User: Which surface of the target does this binder cover? The target is peptidase A31, a hydrogen uptake protein, and the design is a 69-residue minibinder.

Target: MKITVLGIGNILLKDEGVGVRVVEHLKKYNLPKEVELIDGGTATASLFPIFTETDHLIVIDAVKGKMSPGTIYQLGLNDLMPTKKASISLHDLGLLEALDMAKKIGKSPRSVVIFGIEPKEIDWGMELTPEINQKLPEIIRLVTEKIEEFLNS

Starting binder: DEARALLERGVRLVKESGDPELADEFQRAYGELYQEKRANGATFTPDEVERLAAHVDDLERRVERLLRQ

Here is the predicted structure of the unmutated complex.
């Protein structure tokens, strides 16, 4: 069993880097050996090989869903299908394309969960806003709970 | 660390410029490299620090020209 935790985003654009920051913090934890932490940065098009080798995929990314800053969305693939028009950051289009390609060759992950974090500010800066930084413990808790759920399935 | 301080200078300059072409240039040249280094637990080599410093100095001159009346 392989559980992949993938953080996506640009760490030079404040809260757009939240997914990567969560993965950075998770590296300090004693996670089960089944878990692989991936900093995907902004290069989502190159993620295809990772998806063909993972059983459970957890993605963390900034998502503009018109809710208050710090809102945490838990999304599945059905929430991101083109007909649903879910709000996602523009650089995540490569993620959906890579997942779709893996599905077409019968090698998609058995489950995909996306934790979307509503940003406070997307602008040049190398730190999360205080508002989003204060949400990191809750985001990490949700991710670790999902990992345990997958390990027990 | 010296690489992070230089990148913070570059990010500030790009923001002050309001120029998307300068922003894209900086992101491609060093923003992506910095993020890759952090992802792998690596640091900038002395050579990379020197090139980043030179780029940031060049950015500063270009931004000053852009904002001059």
């Amino acid at each position: 069993m392989k559980i992949t935790v993938l953080g996506i985003g640009n760490i030079l654009l404040k809260d757009e880097g939240v997914g990567v920051r969560v993965v950075e913090h998770l590296k300090k934890y004693n996670l089960p050996k089944e878990v692989e932490l991936i900093d995907g940065g902004t290069a989502t098009a190159s993620l295809f090989p990772i998806f063909t080798e993972t059983d459970h995929l957890i993605v963390i990314d900034a998502v503009k869903g018109k809710m208050s800053p710090g809102t945490i969305y838990q999304l599945g693939l059905n929430d991101l299908m083109p007909t649903k028009k879910a709000s996602i950051s523009l650089h995540d289009l490569g993620l959906l394309e890579a997942l779709d390609m893996a599905k077409k060759i019968g090698k998609s992950p058995r489950s995909v969960v996306i934790f979307g974090i509503e940003p406070k500010e997307i602008d040049w800066g190398m730190e999360l806003t205080p508002e989003i930084n204060q949400k990191l413990p809750e985001i990490i808790r949700l991710v670790t709970e999902k990992i345990e759920e997958f390990l027990n399935s | 660390d010296e690489a992070r301080a230089l990148l913070e200078r570059g990010v500030r300059l790009v923001k002050e410029s309001g120029d998307p072409e300068l922003a894209d240039e900086f992101q491609r040249a060093y923003g992506e490299l910095y993020q890759e280094k952090r992802a792998n637990g690596a640091t900038f080599t002395p050579d990379e620090v020197e090139r980043l410093a030179a780029h940031v100095d060049d950015l500063e001159r270009r931004v000053e020209r852009l904002l001059r009346q």

Expert: It covers a surface made largely of loops. Binder helix 1 lies across the target's Leu12, Trp124 and Met126, while helix 2 reaches the target's Ile11 and Asp39. All structures and effects on binding described here are computed, with none measured.

User: Taking the best design so far as the parent sequence, what does R4H+E8D in helix 1 do?

Expert: Predicted affinity is about the same. Binder residue 4 only grazes target Met126 as either arginine or histidine. The binder's Glu8 rests against that methionine, and the shorter Asp8 hardly reaches it, apparently at little cost. The parent sequence stays.

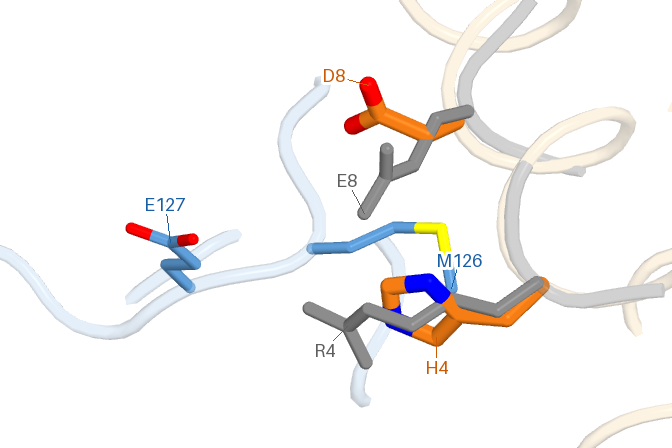
R4H+E8D near target Met126 and Glu127, with old side chains in gray, new ones in orange and target residues in blue. Here and below, any dashes link polar atoms that lie close in one sampled model; the text counts only contacts that most of the models share.

User: What about A42G, in a binder loop?

Expert: The mutant is expected to bind about as well, and it is not kept. Neither alanine nor glycine holds a contact with the target. New hydrogen bonds appear from binder Tyr34 to the backbone of target Gly41 and from binder Arg38 to target Ser46, without evident benefit.

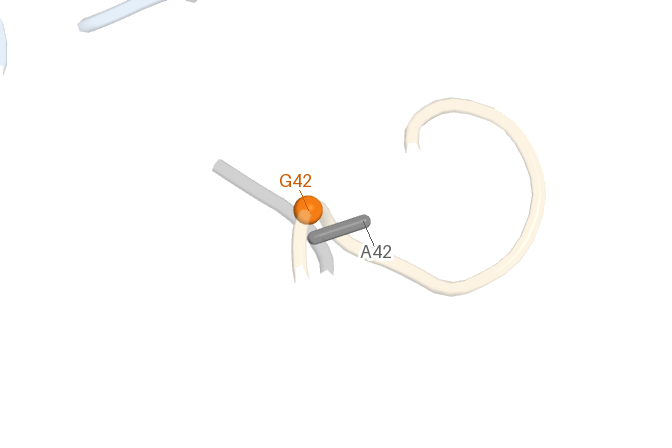
A42G, with the old binder laid onto the new pose and no target residue near enough to draw.

User: And G31D, in helix 2?

Expert: This change is predicted to stabilize the complex. Binder Gly31 only brushes target Leu12, whereas Asp31 hydrogen-bonds to target Thr42, and the pose shifts. A carboxylate is a good partner for threonine, and replacing glycine may also steady the helix. G31D joins the parent sequence.

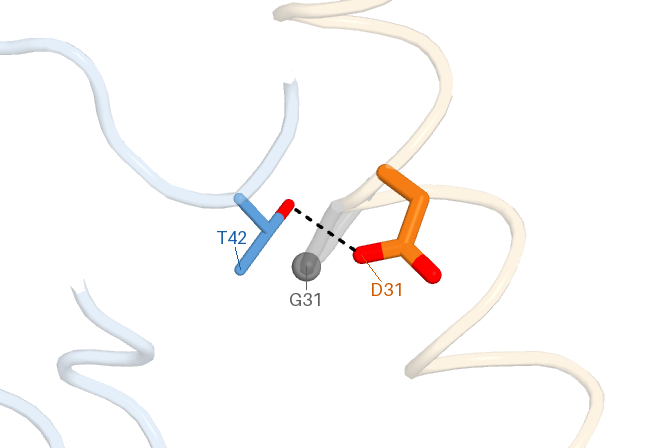
G31D beside target Thr42, with the old binder laid onto the new pose.

User: How does E16R+K37R compare with that?

Expert: It leaves predicted affinity essentially unchanged. Binder position 16, in helix 1, stays off the interface. In helix 2, Arg37 makes a salt bridge with target Asp39 where Lys37 has no lasting contact, but a new ion pair need not bring a net gain. Neither change is kept.

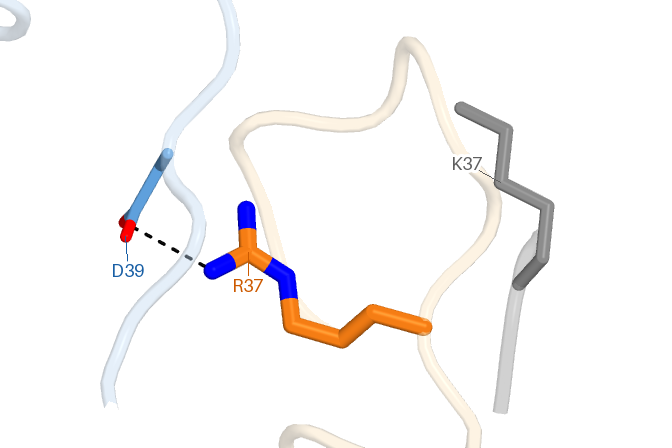
K37R and target Asp39, with the old binder superimposed on the new pose.

User: What happens with V11F+A42D?

Expert: This mutant is expected to be a much weaker binder and is dropped. Val11, in binder helix 1, nestles among target Leu12, Trp124, Gly125 and Met126. Phe11 loses Leu12, and binder Leu7 loses both Leu12 and Met126, suggesting that the ring props the helix away. New hydrogen bonds from binder Tyr30 and Lys37 to the target backbone do not compensate. The binder's Asp42 now skims target Ile38 and Asp39 and may share the blame.

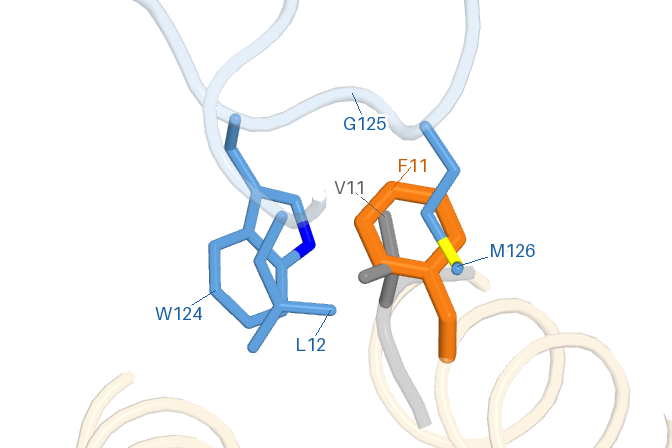
V11F among target Leu12, Trp124, Gly125 and Met126.

User: What does R68A do in helix 3?

Expert: It is predicted to neither stabilize nor destabilize the complex. Binder residue 68 engages the target in neither form, and the parent sequence keeps arginine.

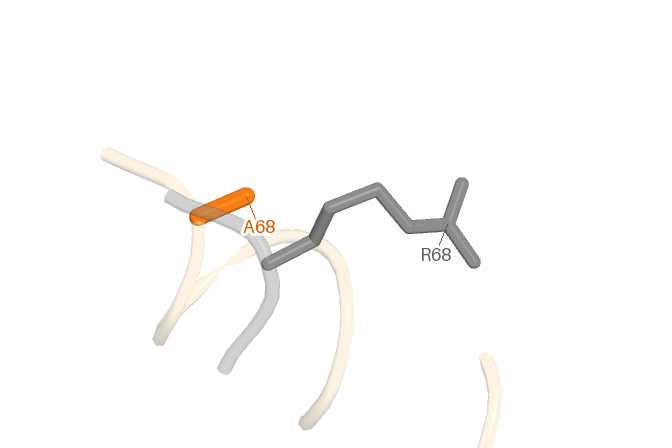
R68A, with no target residue close enough to be drawn.

User: And R4S, back in helix 1?

Expert: Predicted affinity holds level. In the current pose, binder Arg4 lies against target Met126 and forms a salt bridge with Glu24, but also sits near the target's positive Arg21. Serine gives up attraction and repulsion together, which may roughly cancel. Arg4 stays.

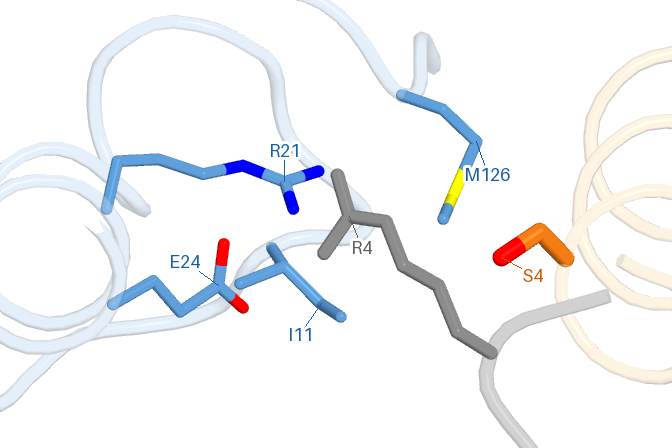
R4S with target Ile11, Arg21, Glu24 and Met126.

User: How does F26V fare in helix 2?

Expert: It is predicted to destabilize the complex greatly, so the binder retains Phe26. That ring presses against target Leu12, while valine makes only glancing contact with Leu12 and Trp124. Binder Leu7 also loses hold of Leu12. The smaller side chain probably leaves a hydrophobic cluster underfilled.

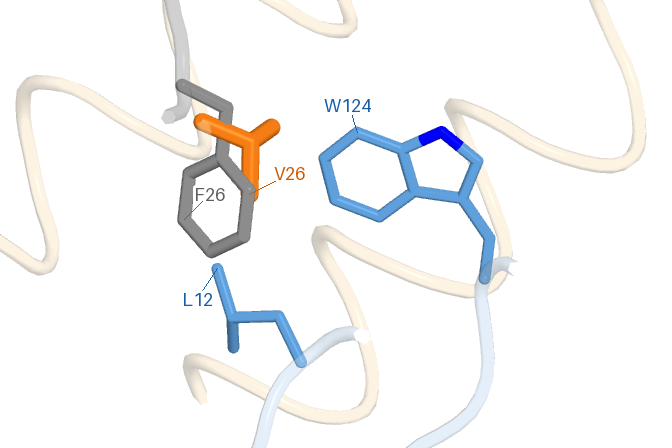
F26V next to target Leu12 and Trp124.

User: What about R38F+A42G?

Expert: The mutant is expected to be a stronger binder and becomes the parent sequence. Arg38, in binder helix 2, has no consistent partner in the current pose. Phe38 settles against target Ile38, Ala43, Ser46, Leu47 and Ile50, and binder Gln35 gains contact with Ala43. Covering this mostly nonpolar patch is the likely cause, since binder Gly42 stays off the target and A42G alone is neutral in the starting design.

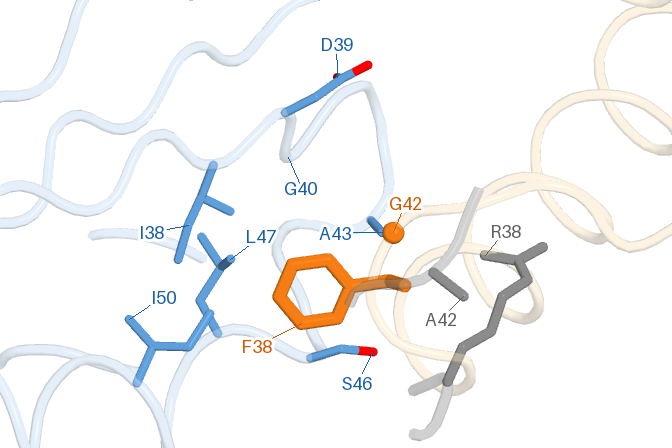
R38F+A42G with target residues including Ile38, Ala43, Ser46, Leu47 and Ile50, the old binder laid onto the new pose.

User: What comes of R4I+F38M?

Expert: There is no appreciable shift in predicted affinity, and the parent sequence stands. Binder Ile4 sheds the arginine's charge interactions and only brushes target Met126. Binder Met38 meets target Gly40 and Ala43, covering less than the ring does. The contacts do not explain why that costs so little.

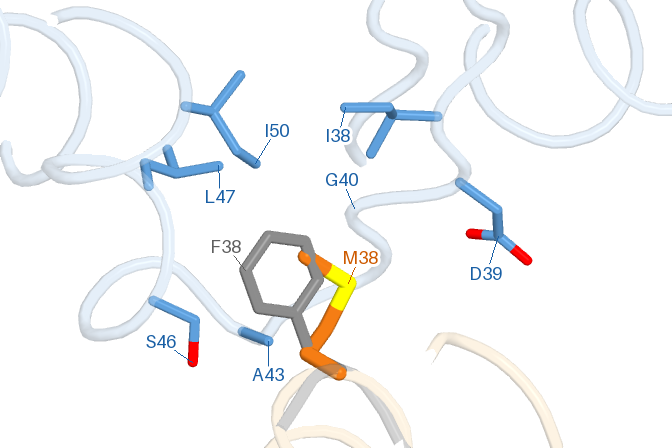
F38M with target residues including Ile38, Gly40, Ala43, Leu47 and Ile50.

User: And the loop change F44Y?

Expert: Binding is expected to be much the same. Neither ring at binder position 44 has a stable contact with the target, so the added hydroxyl presumably has little to act on. The change is not carried forward.

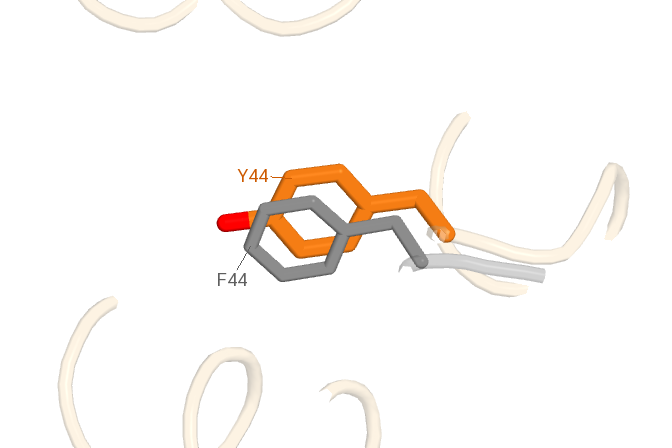
F44Y, with no target residue within drawing range.

User: What does R68A do on this parent sequence?

Expert: Once again, predicted affinity is about unchanged. This end of binder helix 3 still lies outside the interface, and Arg68 remains.

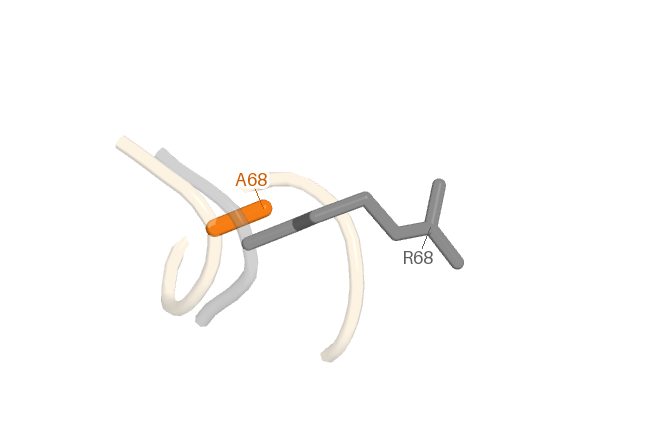
R68A, again without a target residue near enough to show.

User: How about D19S+Y30F?

Expert: Predicted affinity is higher, and both changes enter the parent sequence. Binder position 19 is in a loop, off the interface before and after. In helix 2, Phe30 lies against target Ile11 and Leu12 just as Tyr30 does, so the contacts offer no clear reason. Losing a hydroxyl may suit those nonpolar neighbours, but no mutant separates the two changes.

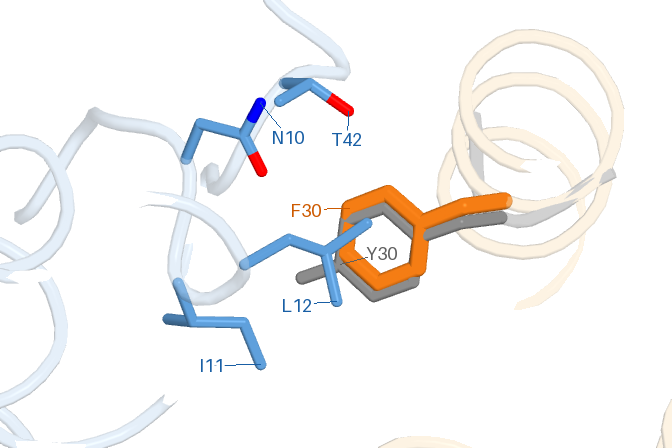
Y30F beside target Asn10, Ile11, Leu12 and Thr42.

User: What is the effect of F26L+Q27W, both in helix 2?

Expert: The pair is predicted to destabilize the complex severely and is discarded. Binder Leu26 loses the phenylalanine's contact with target Leu12 and only skims Trp124. Binder Trp27 leans on target Asn10 and Thr42 but lacks the hydrogen bond that Gln27 makes to Asn10. The result echoes F26V, though either loss could matter.

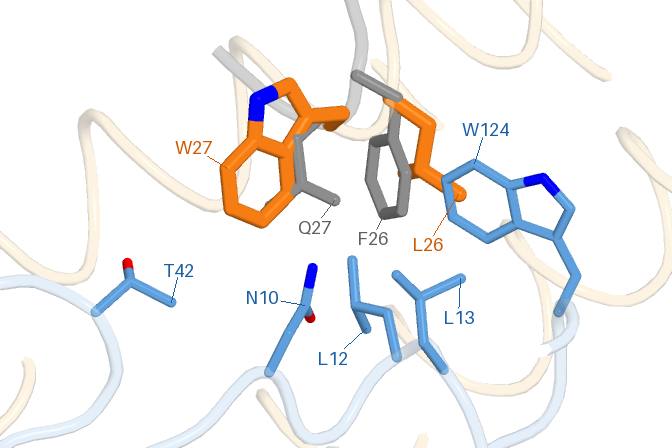
F26L+Q27W with target Asn10, Leu12, Leu13, Thr42 and Trp124.

User: And F30H+K37R?

Expert: A far weaker binder is expected, so the parent sequence is retained. Binder His30 keeps contact with target Leu12 but loses Ile11. Binder Lys37 by now forms a salt bridge with target Asp39, which Arg37 preserves while approaching the target's positive Lys27. Since K37R is tolerated in an earlier mutant, the more polar ring is the likelier cause, although the new repulsion may contribute.

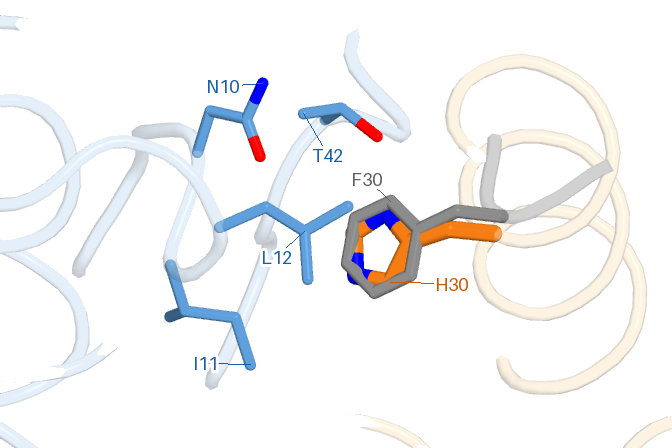
F30H near target Asn10, Ile11, Leu12 and Thr42.

User: Where does K15V+D31H land?

Expert: Its predicted affinity is much lower, and neither change is kept. Val15, in binder helix 1, removes a like-charge pairing with target Lys14 and touches Trp124, as binder Gln27 now does too. Binder His31 still hydrogen-bonds to target Thr42. These contacts do not account for the drop. The charge or compactness of Asp31 may matter, or valine may suit the helix poorly.

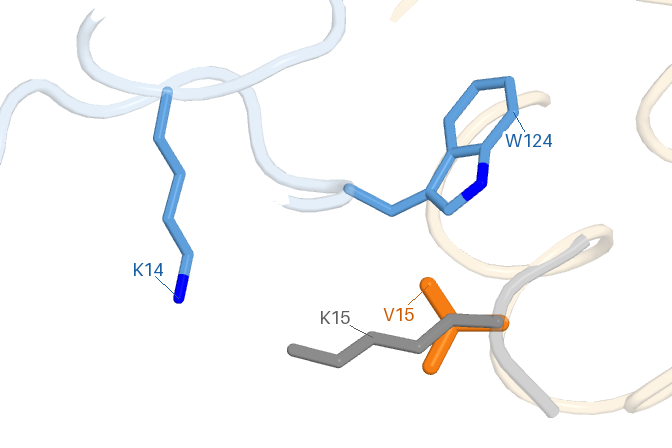
K15V with target Lys14 and Trp124.

User: What does V11L+Q35M give?

Expert: It is predicted to destabilize the complex markedly and is set aside. Leu11 has the same target neighbours as Val11, and Met35, in helix 2, meets target Ala43 as Gln35 does. However, binder Leu7 loses target Leu12, binder Val14 loses target Trp124, and binder Lys15 is no longer near target Lys14. As with V11F, extra bulk may displace helix 1, though Q35M cannot be excluded.

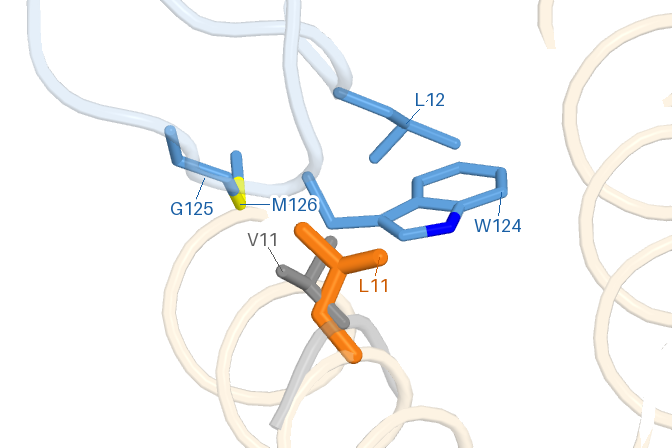
V11L among target Leu12, Trp124, Gly125 and Met126.

User: And D31E+F38Y?

Expert: Predicted affinity is far lower, so the parent sequence stays. The longer Glu31 loses the binder's hydrogen bond to target Thr42. Binder Tyr38 keeps target Ile38, Leu47 and Ile50 but loses Ala43 and Ser46, and binder Gln35 also parts from Ala43. Both changes are chemically modest, which suggests a close fit here, but their effects cannot be separated.

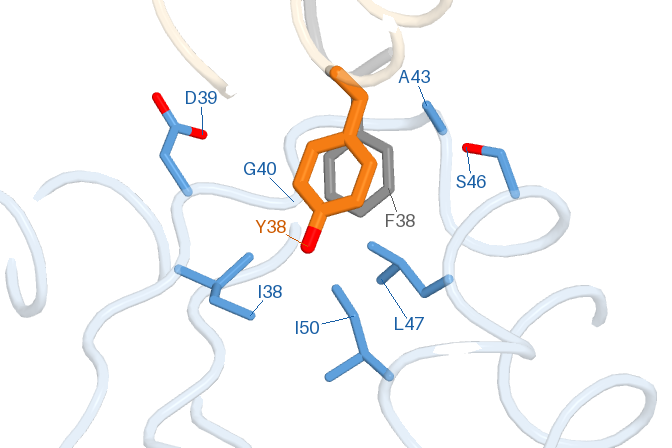
F38Y with target residues including Ile38, Ala43, Ser46, Leu47 and Ile50.

User: Which design is best overall?

Expert: The one carrying D19S+Y30F+G31D+R38F+A42G. It is expected to be a much stronger binder than the starting design, and its interface is predicted with confidence.

Final binder: DEARALLERGVRLVKESGSPELADEFQRAFDELYQEKFANGGTFTPDEVERLAAHVDDLERRVERLLRQ

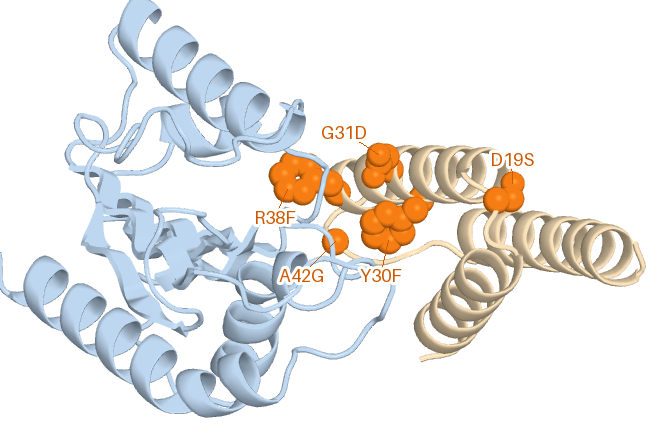
The whole final complex, with the target pale blue, the binder pale orange and side chains that differ from the start as orange spheres.

User: So what does this target want from a binder?

Expert: The predictions favor closely fitted nonpolar side chains over the target's Ile11, Leu12, Trp124 and Met126. On the binder, that means Phe26 and Phe30 in helix 2 and a compact Val11, flanked by Leu7 and Val14, in helix 1. They also favor a hydrophobic residue at binder position 38, where phenylalanine covers the patch around target Ala43, Leu47 and Ile50, though methionine does about as well alongside R4I.

Among polar contacts, the clearest case is a short aspartate at binder position 31, bonded to target Thr42. Binder Gln27 also pairs with target Asn10, and binder Tyr34 and Lys37 with target Asp39, but their individual worth is not established. Binder positions 4, 16, 44 and 68 tolerate the changes tried.

The predictions argue against shrinking binder Phe26. Less certainly, because the evidence comes from paired changes, they also disfavor enlarging the binder's Val11, putting histidine at position 30, replacing Asp31 with histidine or glutamate, and adding a hydroxyl to Phe38.